User: A nanobody for this nicotinamidase from Bacteroidales faces a mixed surface. Greasy and aromatic side chains need nonpolar cover, while nearby loops expose polar backbone groups and a helix offers acidic and amide side chains. How does one binder serve them all?
Target, nicotinamidase: MRRMLLIVDPQYDFITGSLAVAGAEEAMNSLANYITESDGKYEVKVLTADSHPANHMSFVENGGLWNAHCIEGTPGAAIWQPVMRALISTQGDTILLKKGTDTATEEYSIFKNSDAAVRIKEIIRRHGIDIIDLCGIAGDVCVLDTLNDGRRLFGDGMFNVLADYSPSIDGGAPLQSAINSLQEKGR
Starting nanobody: QVQLVESGGGLVQAGGSLRLSCAASESLLTINTTGWFRQAPGPEREFVATIFGSIGLAYYRNSVKGRFTISRDNAKNTVYLQMNNMKPEDTAVYYCAASDRGATRSDEKYDYWGQGTQVTVSS

The predicted pose of the binder on its target:
Amino acid sequence: MRRMLLIVDPQYDFITGSLAVAGAEEAMNSLANYITESDGKYEVKVLTADSHPANHMSFVENGGLWNAHCIEGTPGAAIWQPVMRALISTQGDTILLKKGTDTATEEYSIFKNSDAAVRIKEIIRRHGIDIIDLCGIAGDVCVLDTLNDGRRLFGDGMFNVLADYSPSIDGGAPLQSAINSLQEKGR
Amino acid sequence: QVQLVESGGGLVQAGGSLRLSCAASESLLTINTTGWFRQAPGPEREFVATIFGSIGLAYYRNSVKGRFTISRDNAKNTVYLQMNNMKPEDTAVYYCAASDRGATRSDEKYDYWGQGTQVTVSS
């Protein structure tokens, strides 16, 4: 079974910064330990990252719903160091894919970014990926949207959610419902 | 082209409830974001609520939070706004809107609009 690890938005602004998610620091530190302990399990490890221009539509000051976050080139946009260190020190290629770079468009799911979607399809084909282990921040927003888009593109059997490493903004019930749906349909 | 048709408006006494419906001509699974705006007499529409994301996350204007609930039935291609404990200041024409760009409080980011339904709350 050839596996990809897909980690959604493990960035400082979602952990300790301007849009911090409850439990995210503990979850991302645990994820870093998991990556180290799972050395050799993954053919490829993919990160997604919000990389917003300063005037992005998603920010409250621009009419959006979120505090300003993950502005390109700022410390808040950086990958959580323990996670990045674990990825660099373990086997398998590490690939970073950015999203939310267009001022006028929100991309919770990496698959909404057409260039990134093409790259992920190519990675899957090139490495013969059978299973994608999905986690990151936030479980009930970006992770869930990524799961739903991914199921449409690649089928229900492709995805396994690492819920322990997927902290949620609002309790996580929507993510848990999506996980249950995968198990009922026989992933 | 997405067409949106609102229904369910009418007269209600203060403290009462009303449910608005917005029927969409295309699948709500394809439409990323749907929302409700309202306009009292005057030029400005104000944001009420939005439902977004694949599973239906919701965000509300502060003044309606806890009283209004936005929901979605994908099988019927319909978005609902349940309005409870209504107040005279809720009186407005209510518009359903949809966006291909993402969830926002800014009406200029919504690409498709219904024609509106009048809601009147008597004291």

Expert: By dividing the work between two loops. Residues are numbered sequentially along each chain. In the starting model, the binder's CDR2 places Phe52 on the target's Leu65 and Tyr108, Ser54 on Asn148, Ile55 on Leu144, Leu57 on Val141 and Tyr59 on Leu65. Its CDR3 places Ala103 on Leu65 and Thr104 on Met57, and Arg105 hydrogen-bonds to the loop backbone around Gly63. Every structure here, and every gain, loss or tie, is a computed estimate, not a measurement.

User: Start with Thr50 in CDR2, at the edge of the site. How does Thr50Asp change affinity for the target?

Expert: It probably lowers it, by the predictions, so the starting design stays the best so far. Thr50 makes only slight contact with the target's Leu65. With Asp50, the model no longer settles on a reliable placement, so no new contacts can be read. One plausible reason is that a negative charge gains nothing beside a greasy leucine.

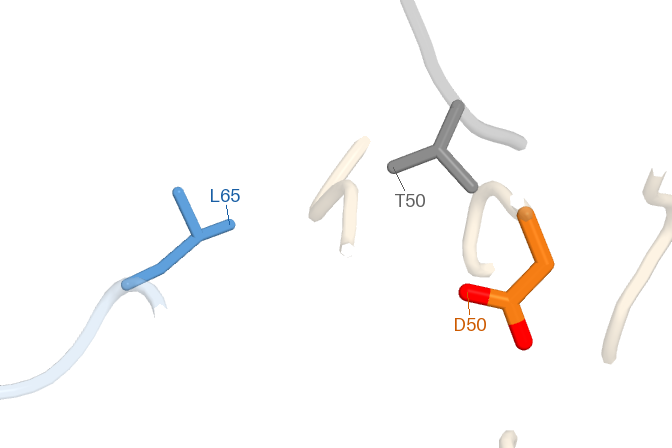
Close-up of Thr50Asp near the target's Leu65, with the old side chain in gray, the new one in orange and the target in blue. Here and below, any dashes link polar atoms that lie close in one sampled model; the discussion ignores those that don't recur across predictions.

User: Now Ala103 in CDR3, which rests on the target's Leu65. I was wondering whether you might tell me if the Ala103Pro change makes this binder a weaker binder of the target.

Expert: Not weaker; much stronger, in fact, by prediction. Pro103 is carried forward in the new best design so far. Alanine covers only Leu65, whereas proline covers both Leu65 and Tyr108. The binder's Leu57 also comes to rest on Tyr108, and the Arg105 side chain gains a hydrogen bond to the backbone of Gly63. Proline's larger nonpolar surface probably suits this greasy, aromatic patch better than alanine's single methyl.

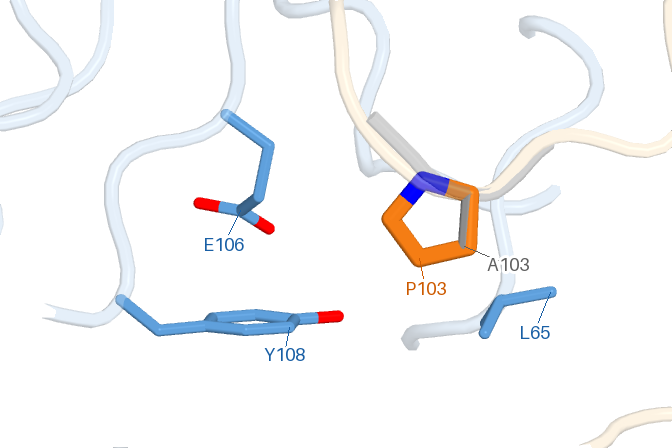
Close-up of Ala103Pro beside the target's Leu65, Glu106 and Tyr108.

User: This step makes two replacements: Phe52 in CDR2, which lies on the target's Tyr108, becomes leucine, and Pro103 returns to alanine. Does the binder bind the target better with Phe52Leu+Pro103Ala?

Expert: No, worse, according to the predictions, so Phe52 and Pro103 stay. Leu52 still covers Tyr108, but without an aromatic ring. Ala103 keeps Leu65 and gives up Tyr108, and the binder's Leu57 leaves Tyr108 too. Thinner nonpolar cover over Tyr108 may explain the loss, though the pair can't show how much each replacement contributes.

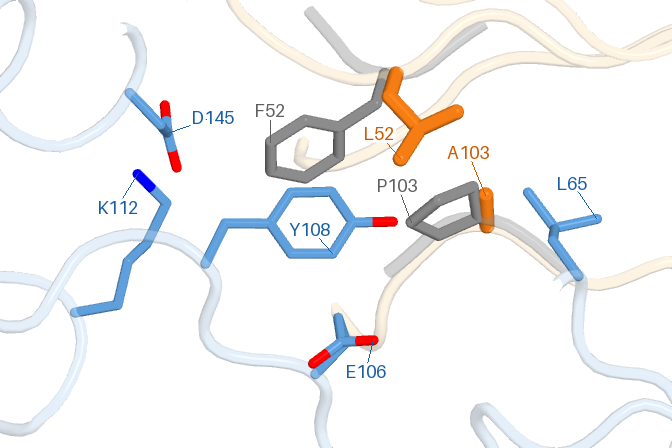
Close-up of Phe52Leu+Pro103Ala, with the target's Leu65, Glu106, Tyr108, Lys112 and Asp145.

User: Gly53 sits beside Phe52 in CDR2 and has no lasting contact with the target. How does Gly53Ile change affinity for the target?

Expert: It probably lowers it a great deal, on the computed ranking, and Gly53 is kept. Glycine contributes no side chain here, so no direct contact is being given up. With Ile53, the binder's placement becomes too uncertain to interpret. The contacts don't explain the drop; the added bulk may simply be hard to accommodate in this loop.

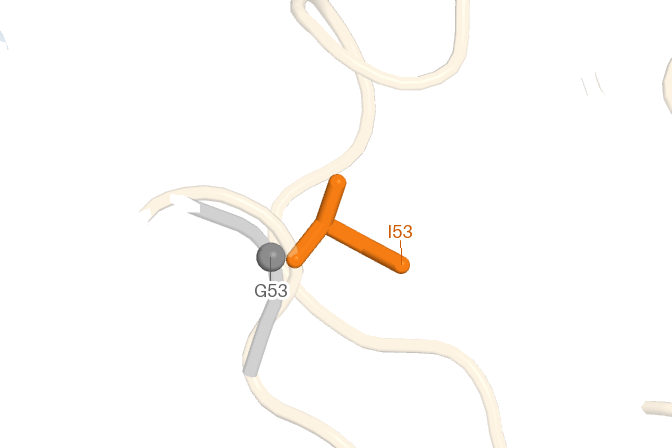
Close-up of Gly53Ile, with the variant laid onto the earlier design's pose and no target residue close enough to be drawn.

User: Arg105 in CDR3 reaches the target's glycine-rich loop. I was wondering whether you might tell me if the Arg105Leu change makes this binder a weaker binder of the target.

Expert: Yes, a much weaker binder, by prediction, so Arg105 remains. Its side chain hydrogen-bonds to the backbone of Val60, Gly63 and Gly64 and also lies against Gly63, while its own backbone bonds to that of Gly63. With Leu105, no dependable placement emerges. Leucine's side chain cannot hydrogen-bond, which probably leaves the loop's polar backbone poorly served.

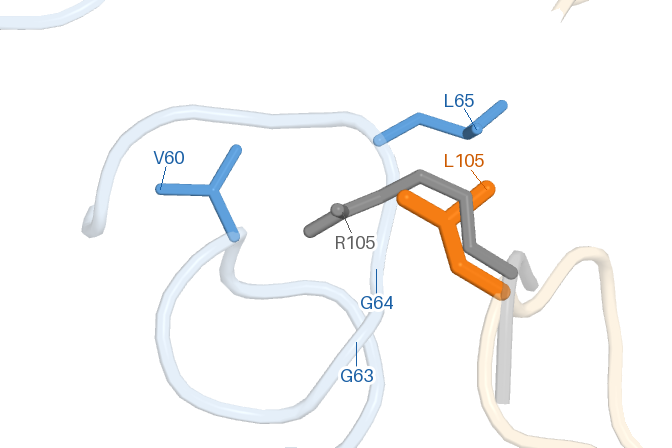
Close-up of Arg105Leu at the target's Val60, Gly63, Gly64 and Leu65.

User: Another pair: Phe52, still on the target's Tyr108, becomes tyrosine, and Ser106 in CDR3, which just grazes Asn62 and Gly63, becomes leucine. Does the binder bind the target better with Phe52Tyr+Ser106Leu?

Expert: Yes, better, the predictions say, and both replacements are carried forward in the new best design so far. Tyr52 keeps its place on Tyr108 and adds contact with Asp145, including a hydrogen bond. Leu106 now lies firmly against Gly63. The binder's Ile55 loses its contact with Tyr108. Tyrosine's hydroxyl probably suits the acidic Asp145 while its ring still covers Tyr108, but this step alone can't divide the credit between the two replacements.

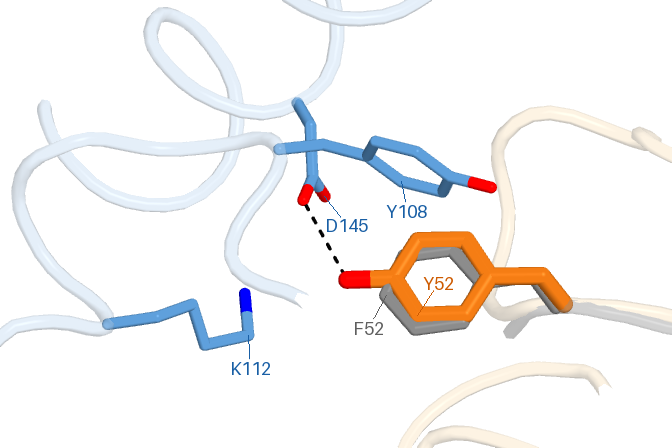
Close-up of Phe52Tyr at the target's Tyr108, Lys112 and Asp145.

User: Gly102 in CDR3 lies lightly near the target's Met57 and Glu106. How does Gly102Lys change affinity for the target?

Expert: It probably lowers it strongly, in the modelled ranking, so Gly102 stays. Lys102 finds no lasting contact of its own, and the whole binder shifts. Tyr52 loses both its packing and its hydrogen bond with Asp145, and Leu57 comes off Leu65. A long, charged side chain probably fits poorly where glycine had none.

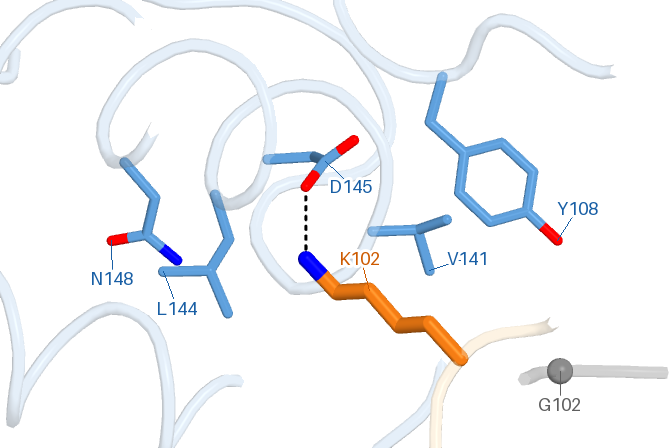
Close-up of Gly102Lys, with the old binder laid onto the new pose and the target's Tyr108, Val141, Leu144, Asp145 and Asn148 drawn.

User: Leu106 now rests on the target's Gly63. I was wondering whether you might tell me if the Leu106Gln change makes this binder a weaker binder of the target.

Expert: Yes, a weaker binder, by prediction, and Leu106 is kept. Gln106 still lies on Gly63 and even gains a side-chain hydrogen bond to the backbone of Asn62. The listed contacts therefore don't account for the loss. Perhaps the cost of taking a polar side chain out of water outweighs that new bond.

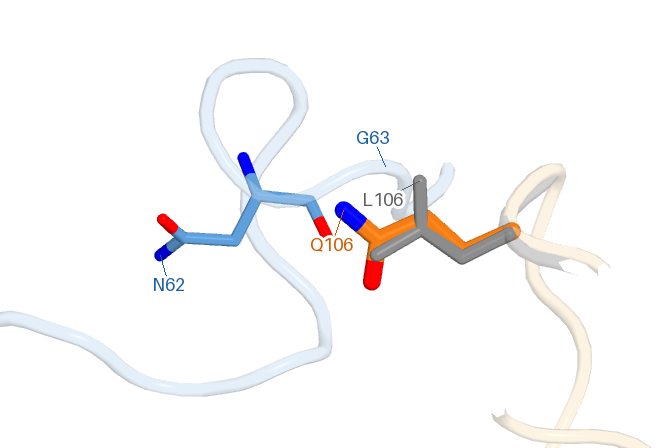
Close-up of Leu106Gln at the target's Asn62 and Gly63.

User: Ser54 in CDR2 hydrogen-bonds to Asn148 on a target helix. Does the binder bind the target better with Ser54Asp?

Expert: No, about the same, as far as the predictions can tell, so Ser54 stays. Asp54 keeps the hydrogen bond, packs against Asn148 and forms a salt bridge with the target's Arg152. It also brings its negative charge close to Asp145, and the binder's Leu57 loses contact with Leu65. The attraction to Arg152 may be offset by these costs.

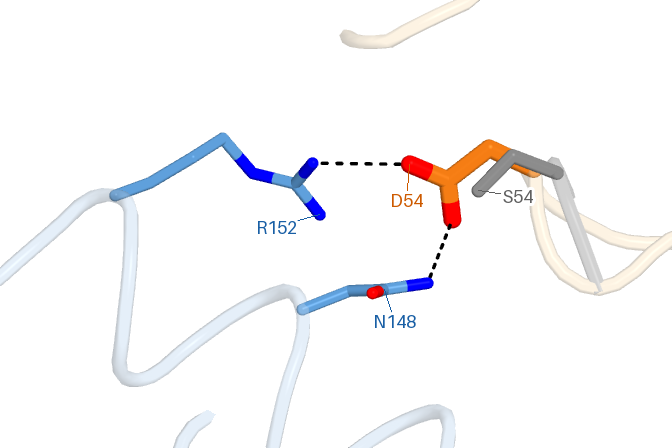
Close-up of Ser54Asp near the target's Asn148 and Arg152.

User: Back to Pro103, which covers the target's Leu65 and Tyr108. How does Pro103Met change affinity for the target?

Expert: It probably leaves it unchanged, by the computed ranking, and proline is retained. Met103 keeps Leu65 but gives up Tyr108. Around it, the binder's Ile55 moves onto Tyr108 while Leu57 comes off Leu65. Methionine is also nonpolar, so the patch probably stays adequately covered once the neighbors rearrange.

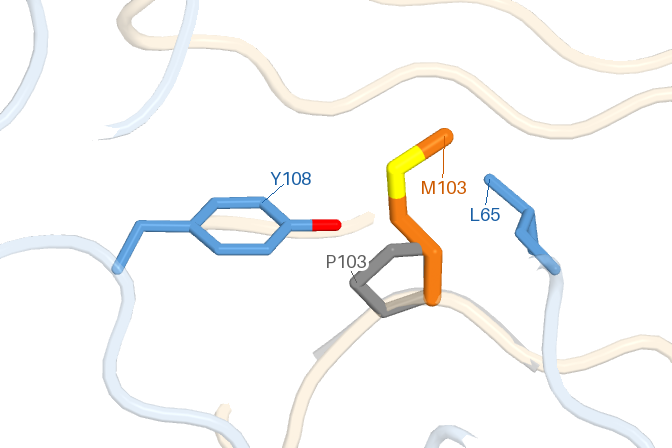
Close-up of Pro103Met at the target's Leu65 and Tyr108.

User: Two replacements again: Ile55 in CDR2, which lies on the target's Val141, Leu144 and Asp145, becomes aspartate, and Arg105, bonded to the Gly63 loop, becomes methionine. I was wondering whether you might tell me if the Ile55Asp+Arg105Met change makes this binder a weaker binder of the target.

Expert: Yes, a much weaker binder, the predictions indicate, so both original residues stay. The model finds no trustworthy placement, leaving no new contacts to compare. Asp55 would put a charge among greasy residues and near the like-charged Asp145, and Met105 cannot replace arginine's side-chain hydrogen bonds. Either could plausibly do harm, and this step doesn't separate them.

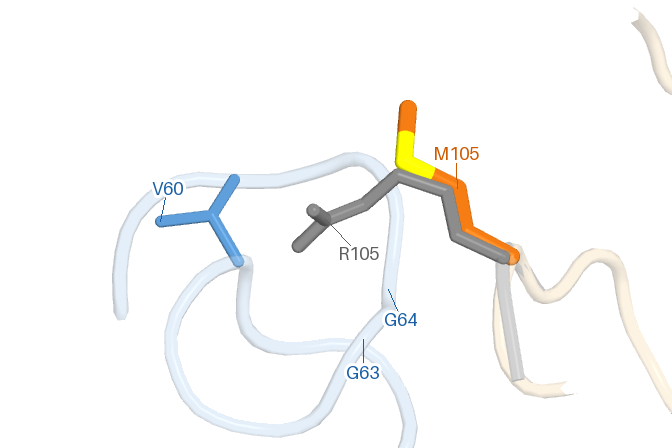
Close-up of Arg105Met, with the variant laid onto the earlier design's pose at the target's Val60, Gly63 and Gly64.

User: At Leu106, on the target's Gly63, a larger ring is tried. Does the binder bind the target better with Leu106Phe?

Expert: No, about the same, by prediction, and Leu106 is kept. Phe106 still covers Gly63 and spreads onto Asn62. Meanwhile, the Arg105 side chain loses its hydrogen bond to the backbone of Gly63. The wider nonpolar contact and the lost bond may roughly cancel.

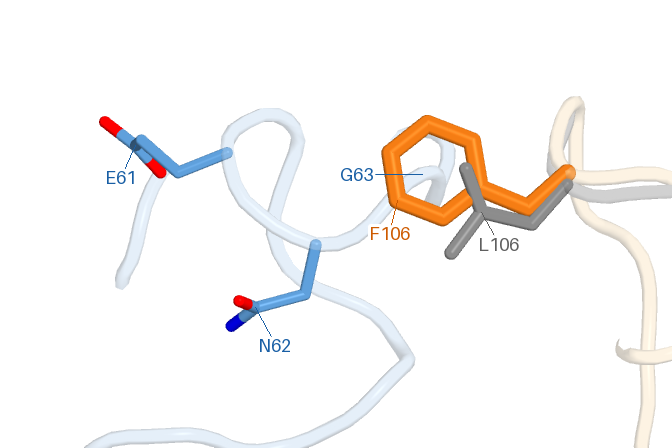
Close-up of Leu106Phe at the target's Glu61, Asn62 and Gly63.

User: Pro103 once more, on the target's Leu65 and Tyr108. How does Pro103Val change affinity for the target?

Expert: It probably lowers it, the predictions suggest, so Pro103 remains. Val103 holds Leu65 but loses Tyr108. Elsewhere, the binder's Ile55 gains Tyr108 and Arg101 gains Met57. These contacts don't explain the result, since Met103 gives up Tyr108 as well and is predicted to hold level.

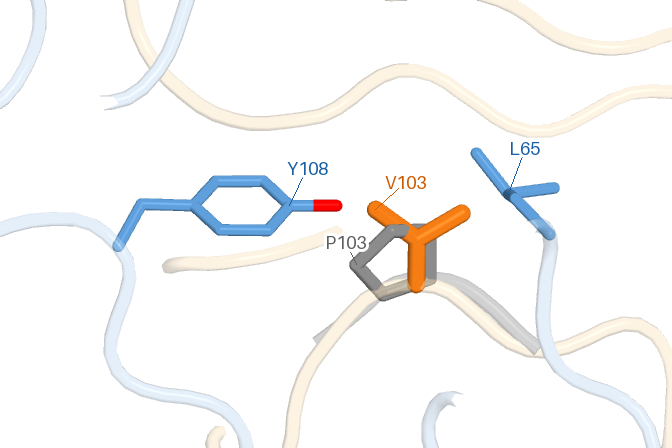
Close-up of Pro103Val at the target's Leu65 and Tyr108.

User: Arg105 also gets a polar but uncharged substitute. I was wondering whether you might tell me if the Arg105Gln change makes this binder a weaker binder of the target.

Expert: Not weaker, just equivalent, on the predicted ranking, and arginine is retained. The Arg105 side chain bonds to the backbone of Val60 and Gly63; that of Gln105 bonds to the backbone of Gly64 instead. Packing on Gly63 and the backbone-to-backbone bond there both persist. Hydrogen-bonding ability probably matters more here than positive charge.

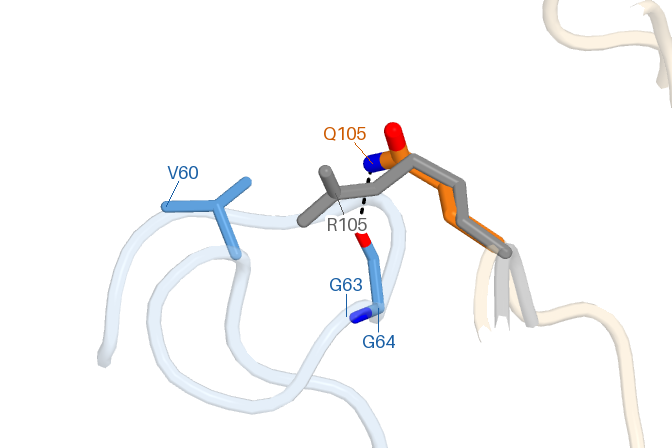
Close-up of Arg105Gln at the target's Val60, Gly63 and Gly64.

User: And an aromatic ring in place of Pro103? Does the binder bind the target better with Pro103Tyr?

Expert: No, much worse, by prediction, so Pro103 stays. Tyr103 still touches Leu65 but not Tyr108. The binder's Arg105 moves onto Leu65 as Leu57 leaves it. The large ring may be too bulky for this spot, since the lost Tyr108 contact alone doesn't separate it from the level-ranked Met103.

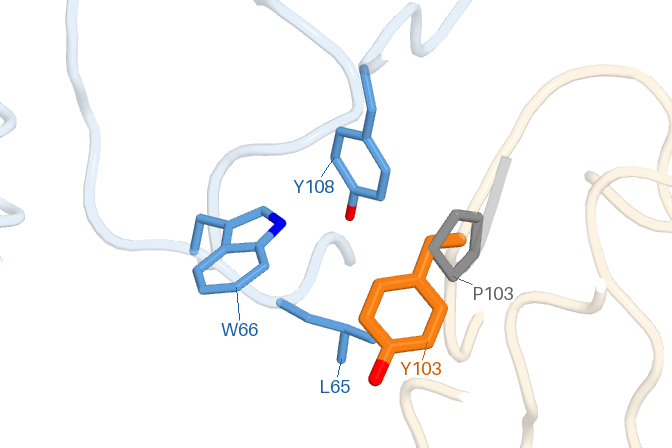
Close-up of Pro103Tyr at the target's Leu65, Trp66 and Tyr108.

User: Which design ends up best overall?

Expert: The one carrying Phe52Tyr, Ala103Pro and Ser106Leu. It is predicted to bind far better than the starting design, and its modelled interface is a confident one, though whether it really binds is unknown.
Best design overall: QVQLVESGGGLVQAGGSLRLSCAASESLLTINTTGWFRQAPGPEREFVATIYGSIGLAYYRNSVKGRFTISRDNAKNTVYLQMNNMKPEDTAVYYCAASDRGPTRLDEKYDYWGQGTQVTVSS

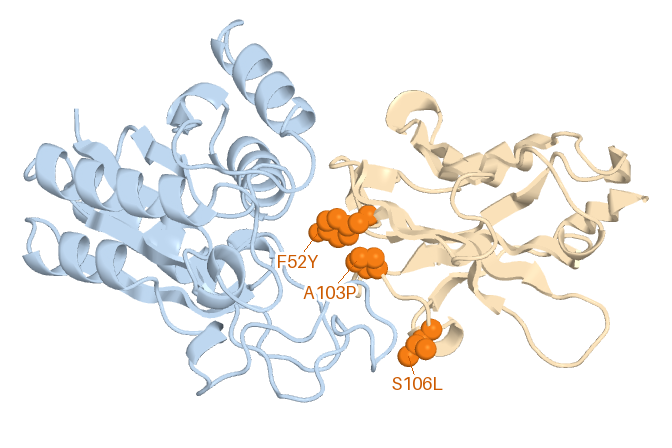
The whole final complex, with the target in pale blue, the binder in pale orange and the side chains that differ from the start as orange spheres.

User: So what does this target want from a binder?

Expert: The predictions favor compact nonpolar cover over Leu65 and Tyr108. At binder position 103, proline ranks far above alanine; methionine matches it, valine trails and tyrosine falls far behind. At 52, they favor an aromatic residue, with tyrosine also reaching Asp145, but each replacement there came with another, so that lesson is tentative.

For the Gly63 loop, they favor a side chain at 105 that can hydrogen-bond to backbone: arginine or glutamine, not leucine. Methionine also fared badly, though only alongside Ile55Asp. At 106, leucine or phenylalanine is favored over glutamine; serine's share in the earlier gain remains unresolved.

Toward the helix, serine and aspartate rank alike at 54, while Ile55 appears best left nonpolar, with the same doubt about its paired test. Leu57 and Tyr59 cover Leu65, and Thr104 and Arg101 add contacts with the loops, but none of these was varied. The predictions advise against aspartate at 50, isoleucine at 53 and lysine at 102: even residues that touch the target little can matter to how the binder sits.